Q: A tryptophan on one of the target's strands is touched by both a helix and the tail of a 90-residue minibinder. The target is a DUF1579 domain-containing protein from Actinomycetes.

Its sequence is: MTTLRDLDRLVGTWTVSGGATGTVTYAWLDGGHFLVQNIDLHQNGQHVTGIEIIGHHKPFGAEQAEEDVTSRFYGRDGDTLDYVYDLDGDTLTIWGGHRGSPAHYRATFDAEGTTLSGEWVWPGGSYRAIQTKVS

The starting binder is: GEEERSEAERELNRVLHFFLQAASGNVKISDEEKERAIDRSVNALRILGVSDDEIAEFKRLVRNADDSEDYQEIMDFITEKAGVVFQFLV

Backbone model:
Amino acid sequence: MTTLRDLDRLVGTWTVSGGATGTVTYAWLDGGHFLVQNIDLHQNGQHVTGIEIIGHHKPFGAEQAEEDVTSRFYGRDGDTLDYVYDLDGDTLTIWGGHRGSPAHYRATFDAEGTTLSGEWVWPGGSYRAIQTKVS
Amino acid sequence: GEEERSEAERELNRVLHFFLQAASGNVKISDEEKERAIDRSVNALRILGVSDDEIAEFKRLVRNADDSEDYQEIMDFITEKAGVVFQFLV
């Protein structure tokens, strides 16, 4: 079970290399309930920018937040994409869409927590994406 | 040209994500949704060099799809035959 707090390990600015290149920055939204990722990447000749908001969904009126840590990406072209985050020990899994998705990122933090090495996989392909903490 | 190819790749990525949502959520796609997915794909597939025979096969795969495994086969077709890199997995 992933606690949202455990994603604090992502906070900071990371340089991305491999099949996507550029920078991502994670910071907590005021209140500590949502982690915000700012994305500035180049992937397969495309400039991908946007924000992704990561946290527990809690509709107004709900007694408790939903159990999963989920996110939505909001891109410059108006596209939205949903994900589920799992962190198990040092292994981060990001499922594209729903938990168990055939499209997912899996990466492992190094001992110092400054390199997150992994890959996105999907039916018919994959690319490596390595995140190296800058600050 | 390059802009036309880029637009085709992006549209096929939107189609890939449509099938991914269905595959990951175990959701059946209606016949109407299947025809719309085909309509969105055909021109883009042709621009990326997929032959008319292969496009006919794509149409059959979509029309006959029933479950997550079938949707994943369609995704594999798009990435392999059209050479589309799955994008926006961020």

How do the two fit together?

A: The structures here are computed, so every effect on binding is a prediction rather than a measurement. That tryptophan is target W122. Binder helix 4 lies against it and the adjoining loop, helix 1 reaches from target Q46 to H98, and the C-terminal tail rests on the target's strands. The starting binder is the incumbent until a mutant outranks it.

Q: In helix 1, binder R10 forms a salt bridge with target D77. What does R10K do?

A: It is predicted to be tolerated, leaving the incumbent in place. Lysine keeps the bridge, which suggests that either positive side chain serves here.

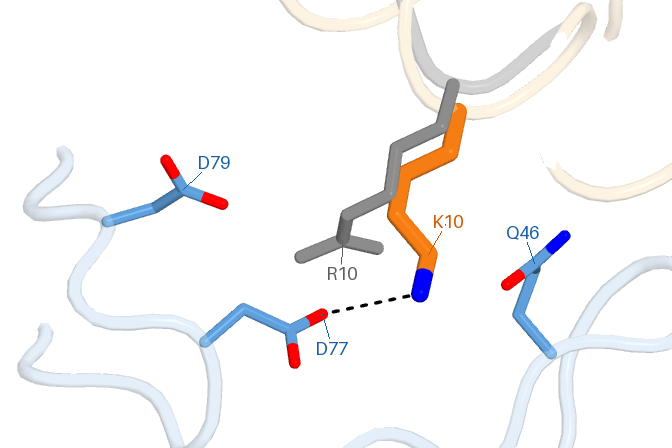
R10K, with the old side chain in gray, the new one in orange, and target Q46, D77 and D79 in blue. Dashes in these pictures mark polar contacts in a single prediction; some don't hold up in repeat predictions, and the text doesn't count them.

Q: A turn earlier, binder S6 hydrogen-bonds to target Q46. What about S6T?

A: The predicted effect is neutral. Threonine only grazes Q46, so that hydrogen bond probably contributes little.

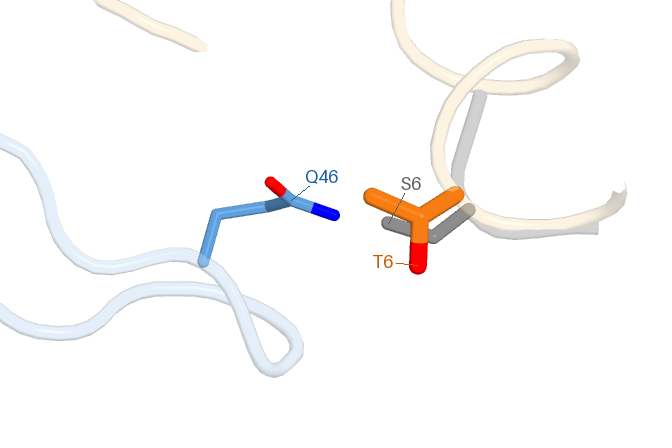
S6T beside target Q46.

Q: Binder M75, in helix 4, rests against target P123. How does M75D fare?

A: It is predicted to be severely damaging. The mutant has no reliable modelled placement, so its contacts cannot be described. A plausible cause is that a short, charged side chain makes a poor partner for the nonpolar proline ring.

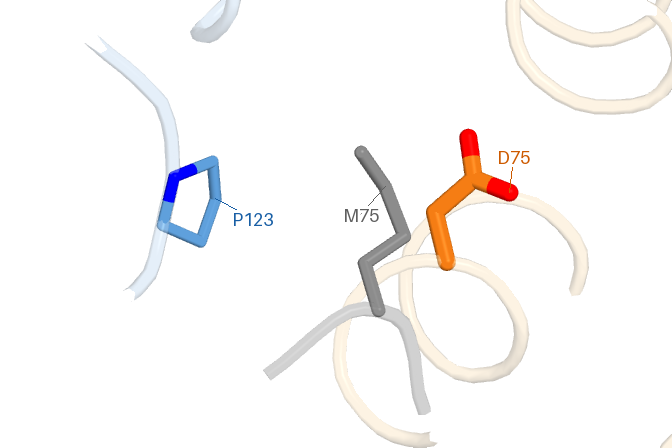
M75D with target P123.

Q: At the tip of the tail, binder V90 touches target F73. What happens with V90W?

A: The mutation is predicted to be tolerated, without improving on the incumbent. Tryptophan reaches target V16, V24, I39, L41, W120, A129 and Q131, hydrogen-bonds to Q37, and bonds through its backbone to Y83. Meanwhile, binder R10 loses its bridge to target D77. Broader contact alone does not ensure better predicted binding.

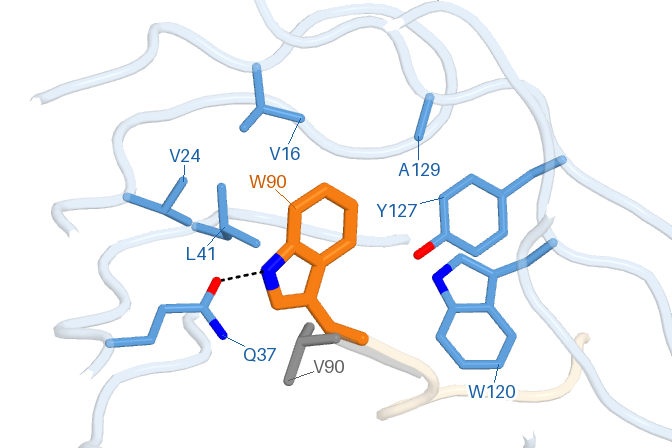
V90W among target V16, V24, Q37, L41, W120, Y127 and A129.

Q: Also in the tail, binder F88 lies against target V48, with a backbone hydrogen bond to Y83. And F88R?

A: This one is predicted to be damaging. Arginine keeps both contacts and adds target F73 and L81, while binder S24 gains a hydrogen bond to target S101. The arginine's neighbours are largely nonpolar and probably compensate poorly for taking its charge out of water.

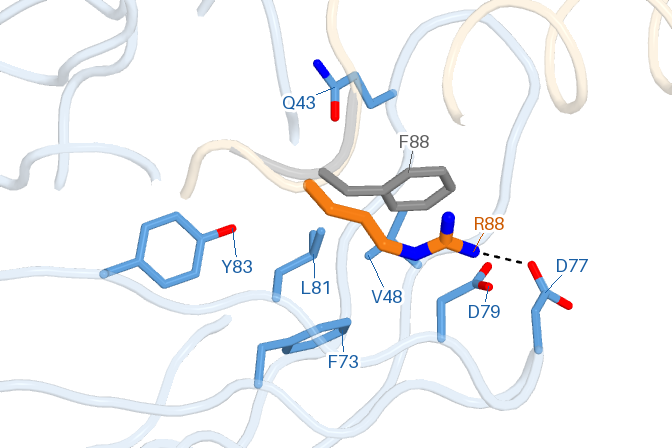
F88R with target Q43, V48, F73, D77, D79, L81 and Y83.

Q: Binder S24, in helix 1, touches target H98 and S101 and hydrogen-bonds to the H98 backbone. What comes of S24W?

A: A damaging effect is predicted. The ring spreads over target H98, R99, G100 and S101, and binder F88 picks up target W122, but the hydrogen bond disappears. A small polar residue may fit this loop more closely.

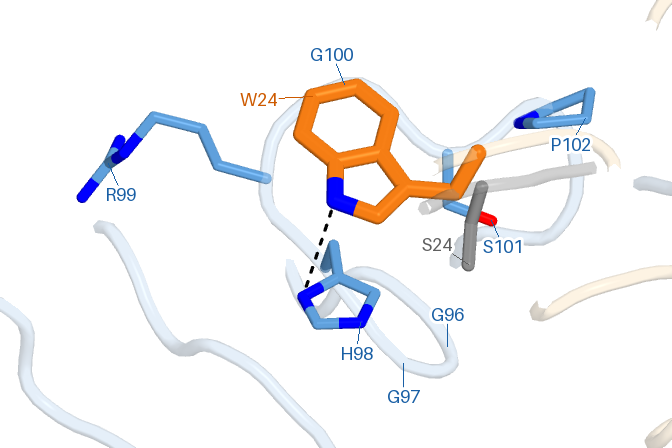
S24W beside the target stretch from G96 to P102.

Q: Back at binder M75, against target P123, what does M75Y give?

A: Tyrosine is predicted to be severely damaging, again with no trustworthy bound arrangement. Since a small acid and a large aromatic both fare badly, methionine's flexible, nonpolar chain may be what fits.

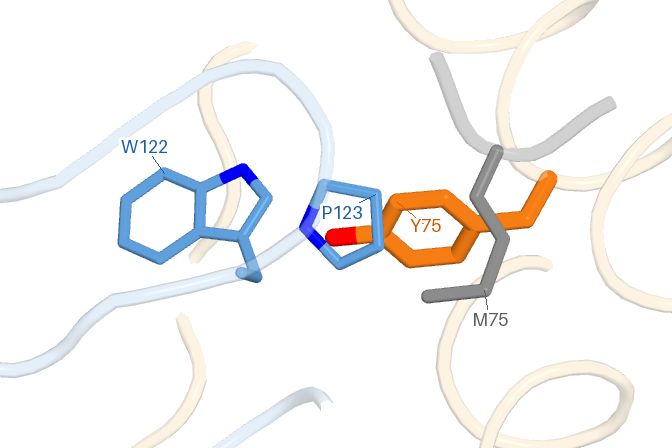
M75Y with target W122 and P123.

Q: Next door, binder D76 touches target P123 and hydrogen-bonds to the G124 backbone. How about D76P?

A: It is predicted to be tolerated, and the incumbent stays. Proline sits against P123 and G124 without the hydrogen bond. Binder S24 loses contact with target S101, as does binder Q72 with target P123. Aspartate seems dispensable, even when its replacement usually strains helices.

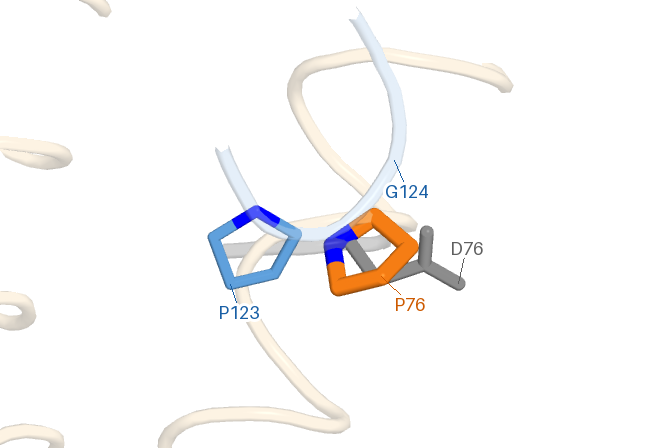
D76P beside target P123 and G124.

Q: In the tail, binder L89 contacts target W120 and W122, and its backbone hydrogen-bonds to W120 and Y127. What does L89N do?

A: It is predicted to be strongly advantageous, and this mutant becomes the incumbent. The residue takes a different position, where its side chain hydrogen-bonds to target E52 and Y85, its backbone bonds to Q37 and Y83, and it nestles against E52 and Y83. An amide both donates and accepts hydrogen bonds, which probably anchors the tail among polar groups that leucine cannot satisfy.

Elsewhere, binder E9 gains a hydrogen bond to target Q46, and binder R14 and V85 settle against target D79 and Y127, respectively. Binder R10 loses its salt bridge and D76 its hydrogen bond.

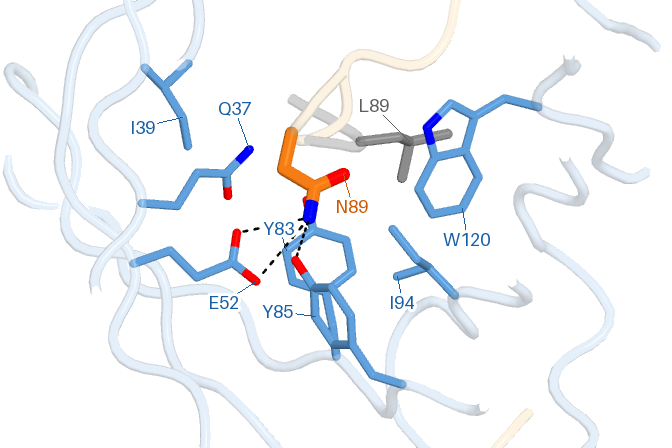
L89N, with the old binder laid onto the new pose, among target Q37, I39, E52, Y83, Y85, I94 and W120.

Q: Binder F86, in the tail, leans on target W122 and bonds through its backbone to Q43. What is the effect of F86Y?

A: Against the new incumbent, it is predicted to be damaging. Both contacts persist, and binder T79 even gains a hydrogen bond to target W122 and contact with G124. The contacts do not explain the decline.

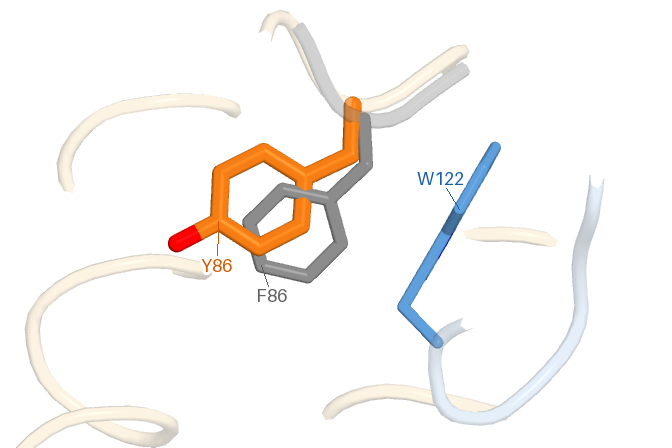
F86Y beside target W122.

Q: Binder D76 now simply rests against target P123 and G124. What about D76R?

A: Arginine is predicted to be advantageous, making D76R/L89N the incumbent. It touches the same residues, while binder E9 gains a hydrogen bond to target N44, and binder T79 bonds to target W122 and touches G124. Swapping negative charge for positive may suit this acidic target, although R76 forms no salt bridge with it.

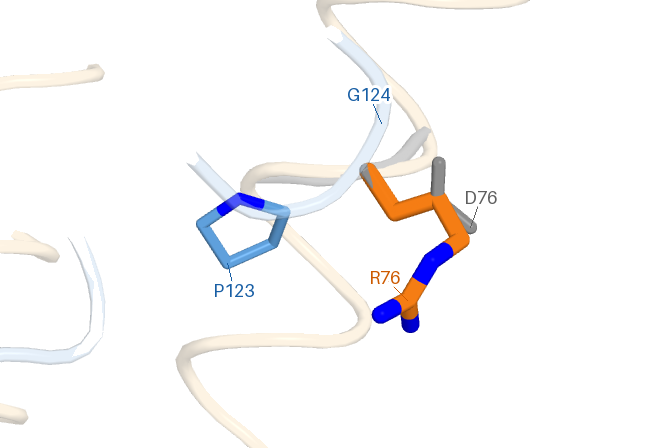
D76R beside target P123 and G124.

Q: Binder S24 still touches target H98 and S101 and bonds to the H98 backbone. How does S24F compare?

A: The prediction is that it is severely damaging. Phenylalanine lies along target H98, R99 and G100 without the hydrogen bond, and binder L20 and R14 lose their packing against target G96 and D79, respectively. The ring may displace helix 1, a cost apparently not offset by binder R10 regaining its bridge or V85 reaching target Q43.

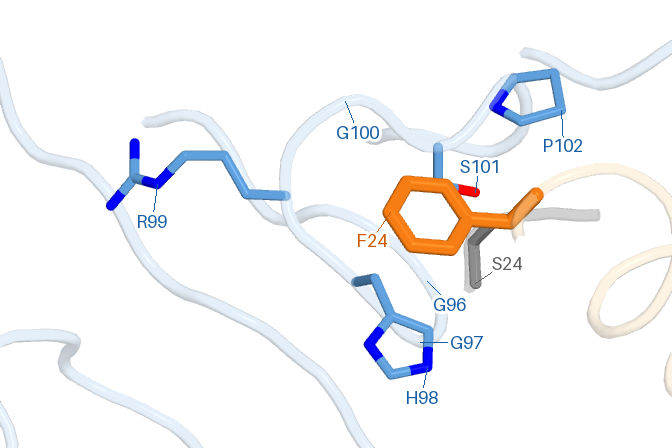
S24F beside the target stretch from G96 to P102.

Q: The neighbouring binder residue, G25, only brushes target H98. What does G25A change?

A: It is predicted to be tolerated and is not carried forward. The added methyl meets H98, and binder A23 and E80 reach target P102 and G124, respectively. Binder T79 switches its hydrogen bond from target W122 to the P123 backbone and leaves G124. There seems to be room for a methyl but little reward.

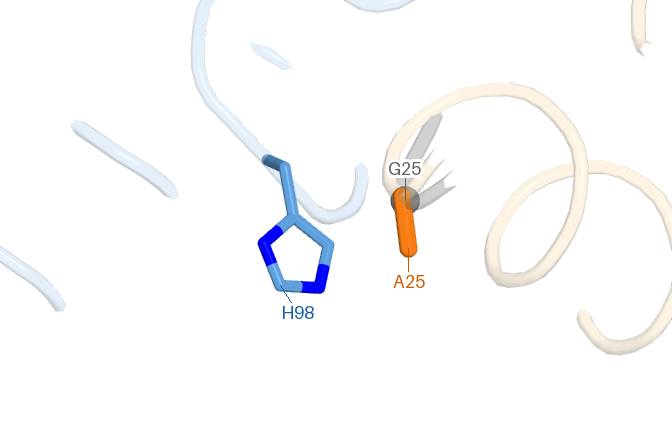
G25A beside target H98.

Q: What if binder S24, with its bond to the target H98 backbone, undergoes the polar mutation S24Q?

A: That is predicted to be damaging. Glutamine bonds to the backbones of target G96 and H98 and touches G97, H98 and S101, while binder S6, R10 and Q87 gain contacts with target Q46. However, binder L20 again leaves target G96. Every replacement tried for this serine is larger, so crowding is a likely shared problem, even when hydrogen bonding survives.

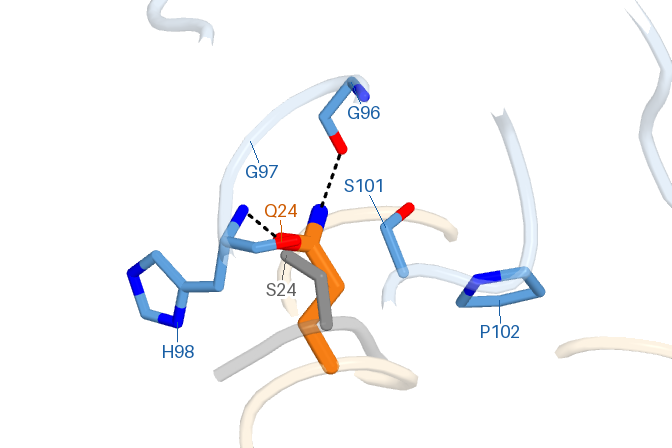
S24Q with target G96, G97, H98, S101 and P102.

Q: In the incumbent, binder F88 now sits among target Y83, A103, W120, W122 and Y127. How does F88W do?

A: The larger ring is predicted to be damaging. It gains target G96 but loses W122, and binder E9 loses its bond to target N44. New hydrogen bonds do appear, from binder S6 and R10 to target Q46 and from binder T79 to the target P123 backbone. This aromatic pocket probably matches phenylalanine's shape better.

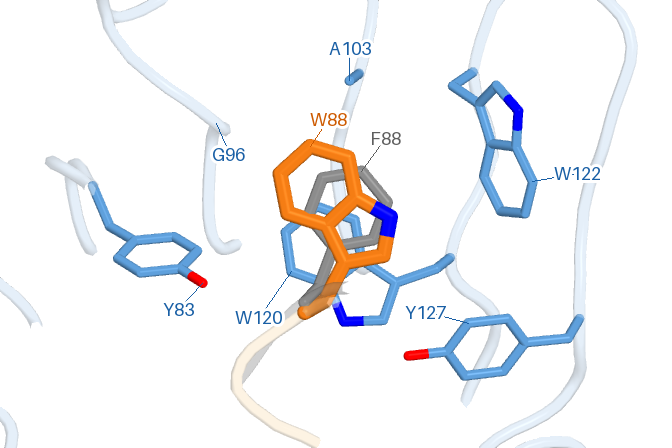
F88W among target Y83, G96, A103, W120, W122 and Y127.

Q: Binder S6 now scarcely reaches target Q46. What follows from S6R?

A: No real change is predicted, so serine stays. Arginine hydrogen-bonds to the target G45 backbone, and its own backbone bonds to Q46. Binder R10 and Q87 also engage Q46, while binder E9 loses its bond to target N44. Polar contacts in this region appear largely interchangeable.

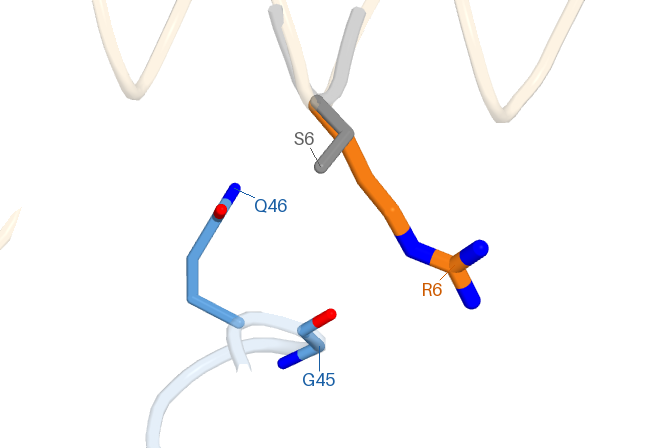
S6R with target G45 and Q46.

Q: Binder F86 still contacts target W122 and Q43. What does F86Y do with R76 present?

A: Here it is predicted to be tolerated, though it does not displace the incumbent. Its own contacts are unchanged. Binder R10 regains its bridge, binder T79 bonds to the target P123 backbone, and binder V85 trades target W122 for Q43. Binder S24 and V90 lose hydrogen bonds to target H98 and Y127, respectively. In neither background does the added hydroxyl find a target partner, which may be why it brings no benefit.

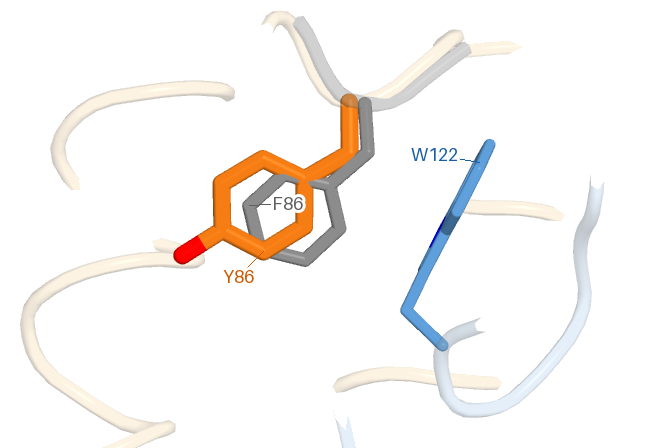
F86Y beside target W122.

Q: And F86M, at that same contact with target W122 and Q43?

A: Methionine is predicted to be advantageous, and the mutant takes over as incumbent. It keeps the W122 contact and the backbone bond to Q43, while binder T79 adds a bond to the target P123 backbone. A flexible, sulfur-containing chain may fit against the tryptophan better than either rigid ring.

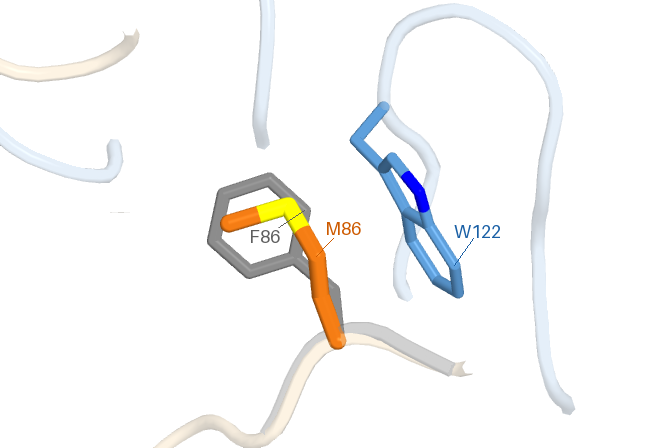
F86M beside target W122.

Q: Which design ranks highest overall?

A: D76R/F86M/L89N, which is predicted to be far better than the start and has a confidently modelled interface.

Its sequence is: GEEERSEAERELNRVLHFFLQAASGNVKISDEEKERAIDRSVNALRILGVSDDEIAEFKRLVRNADDSEDYQEIMRFITEKAGVVMQFNV

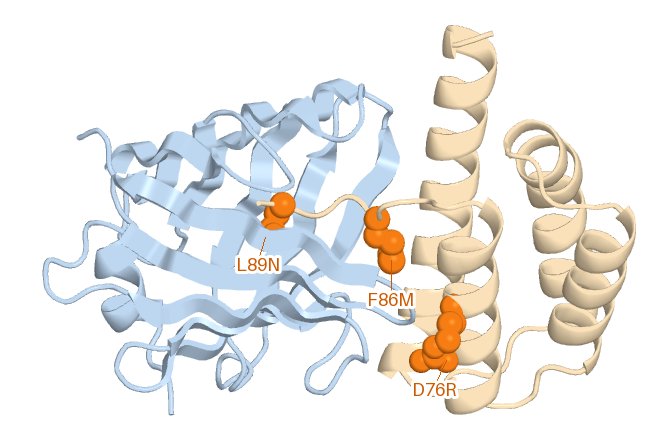
The whole final complex, with the target pale blue, the binder pale orange and the D76R/F86M/L89N side chains as orange spheres.

Q: What does this target want from a binder?

A: The predictions favor a tail that combines polar anchoring with nonpolar packing. The largest gain comes from asparagine at binder position 89, bonding to target E52 and Y85. Alongside it, they favor phenylalanine at 88, among target W120, W122 and Y127, and methionine at 86, against W122.

On the binder's helices, they favor methionine at 75 and arginine at 76 against target P123, and a small serine at 24 beside target H98. Binder R14, H17, L20, Q72, T79 and V85 also line the interface, but no mutant tests them.

The predictions argue against larger residues at binder position 24, aspartate or tyrosine at 75, and arginine or tryptophan at 88, while tyrosine at 86 is neutral at best. Positions 6, 10, 25 and 90 accept the mutations tried without predicted gain, even where those mutations add contacts.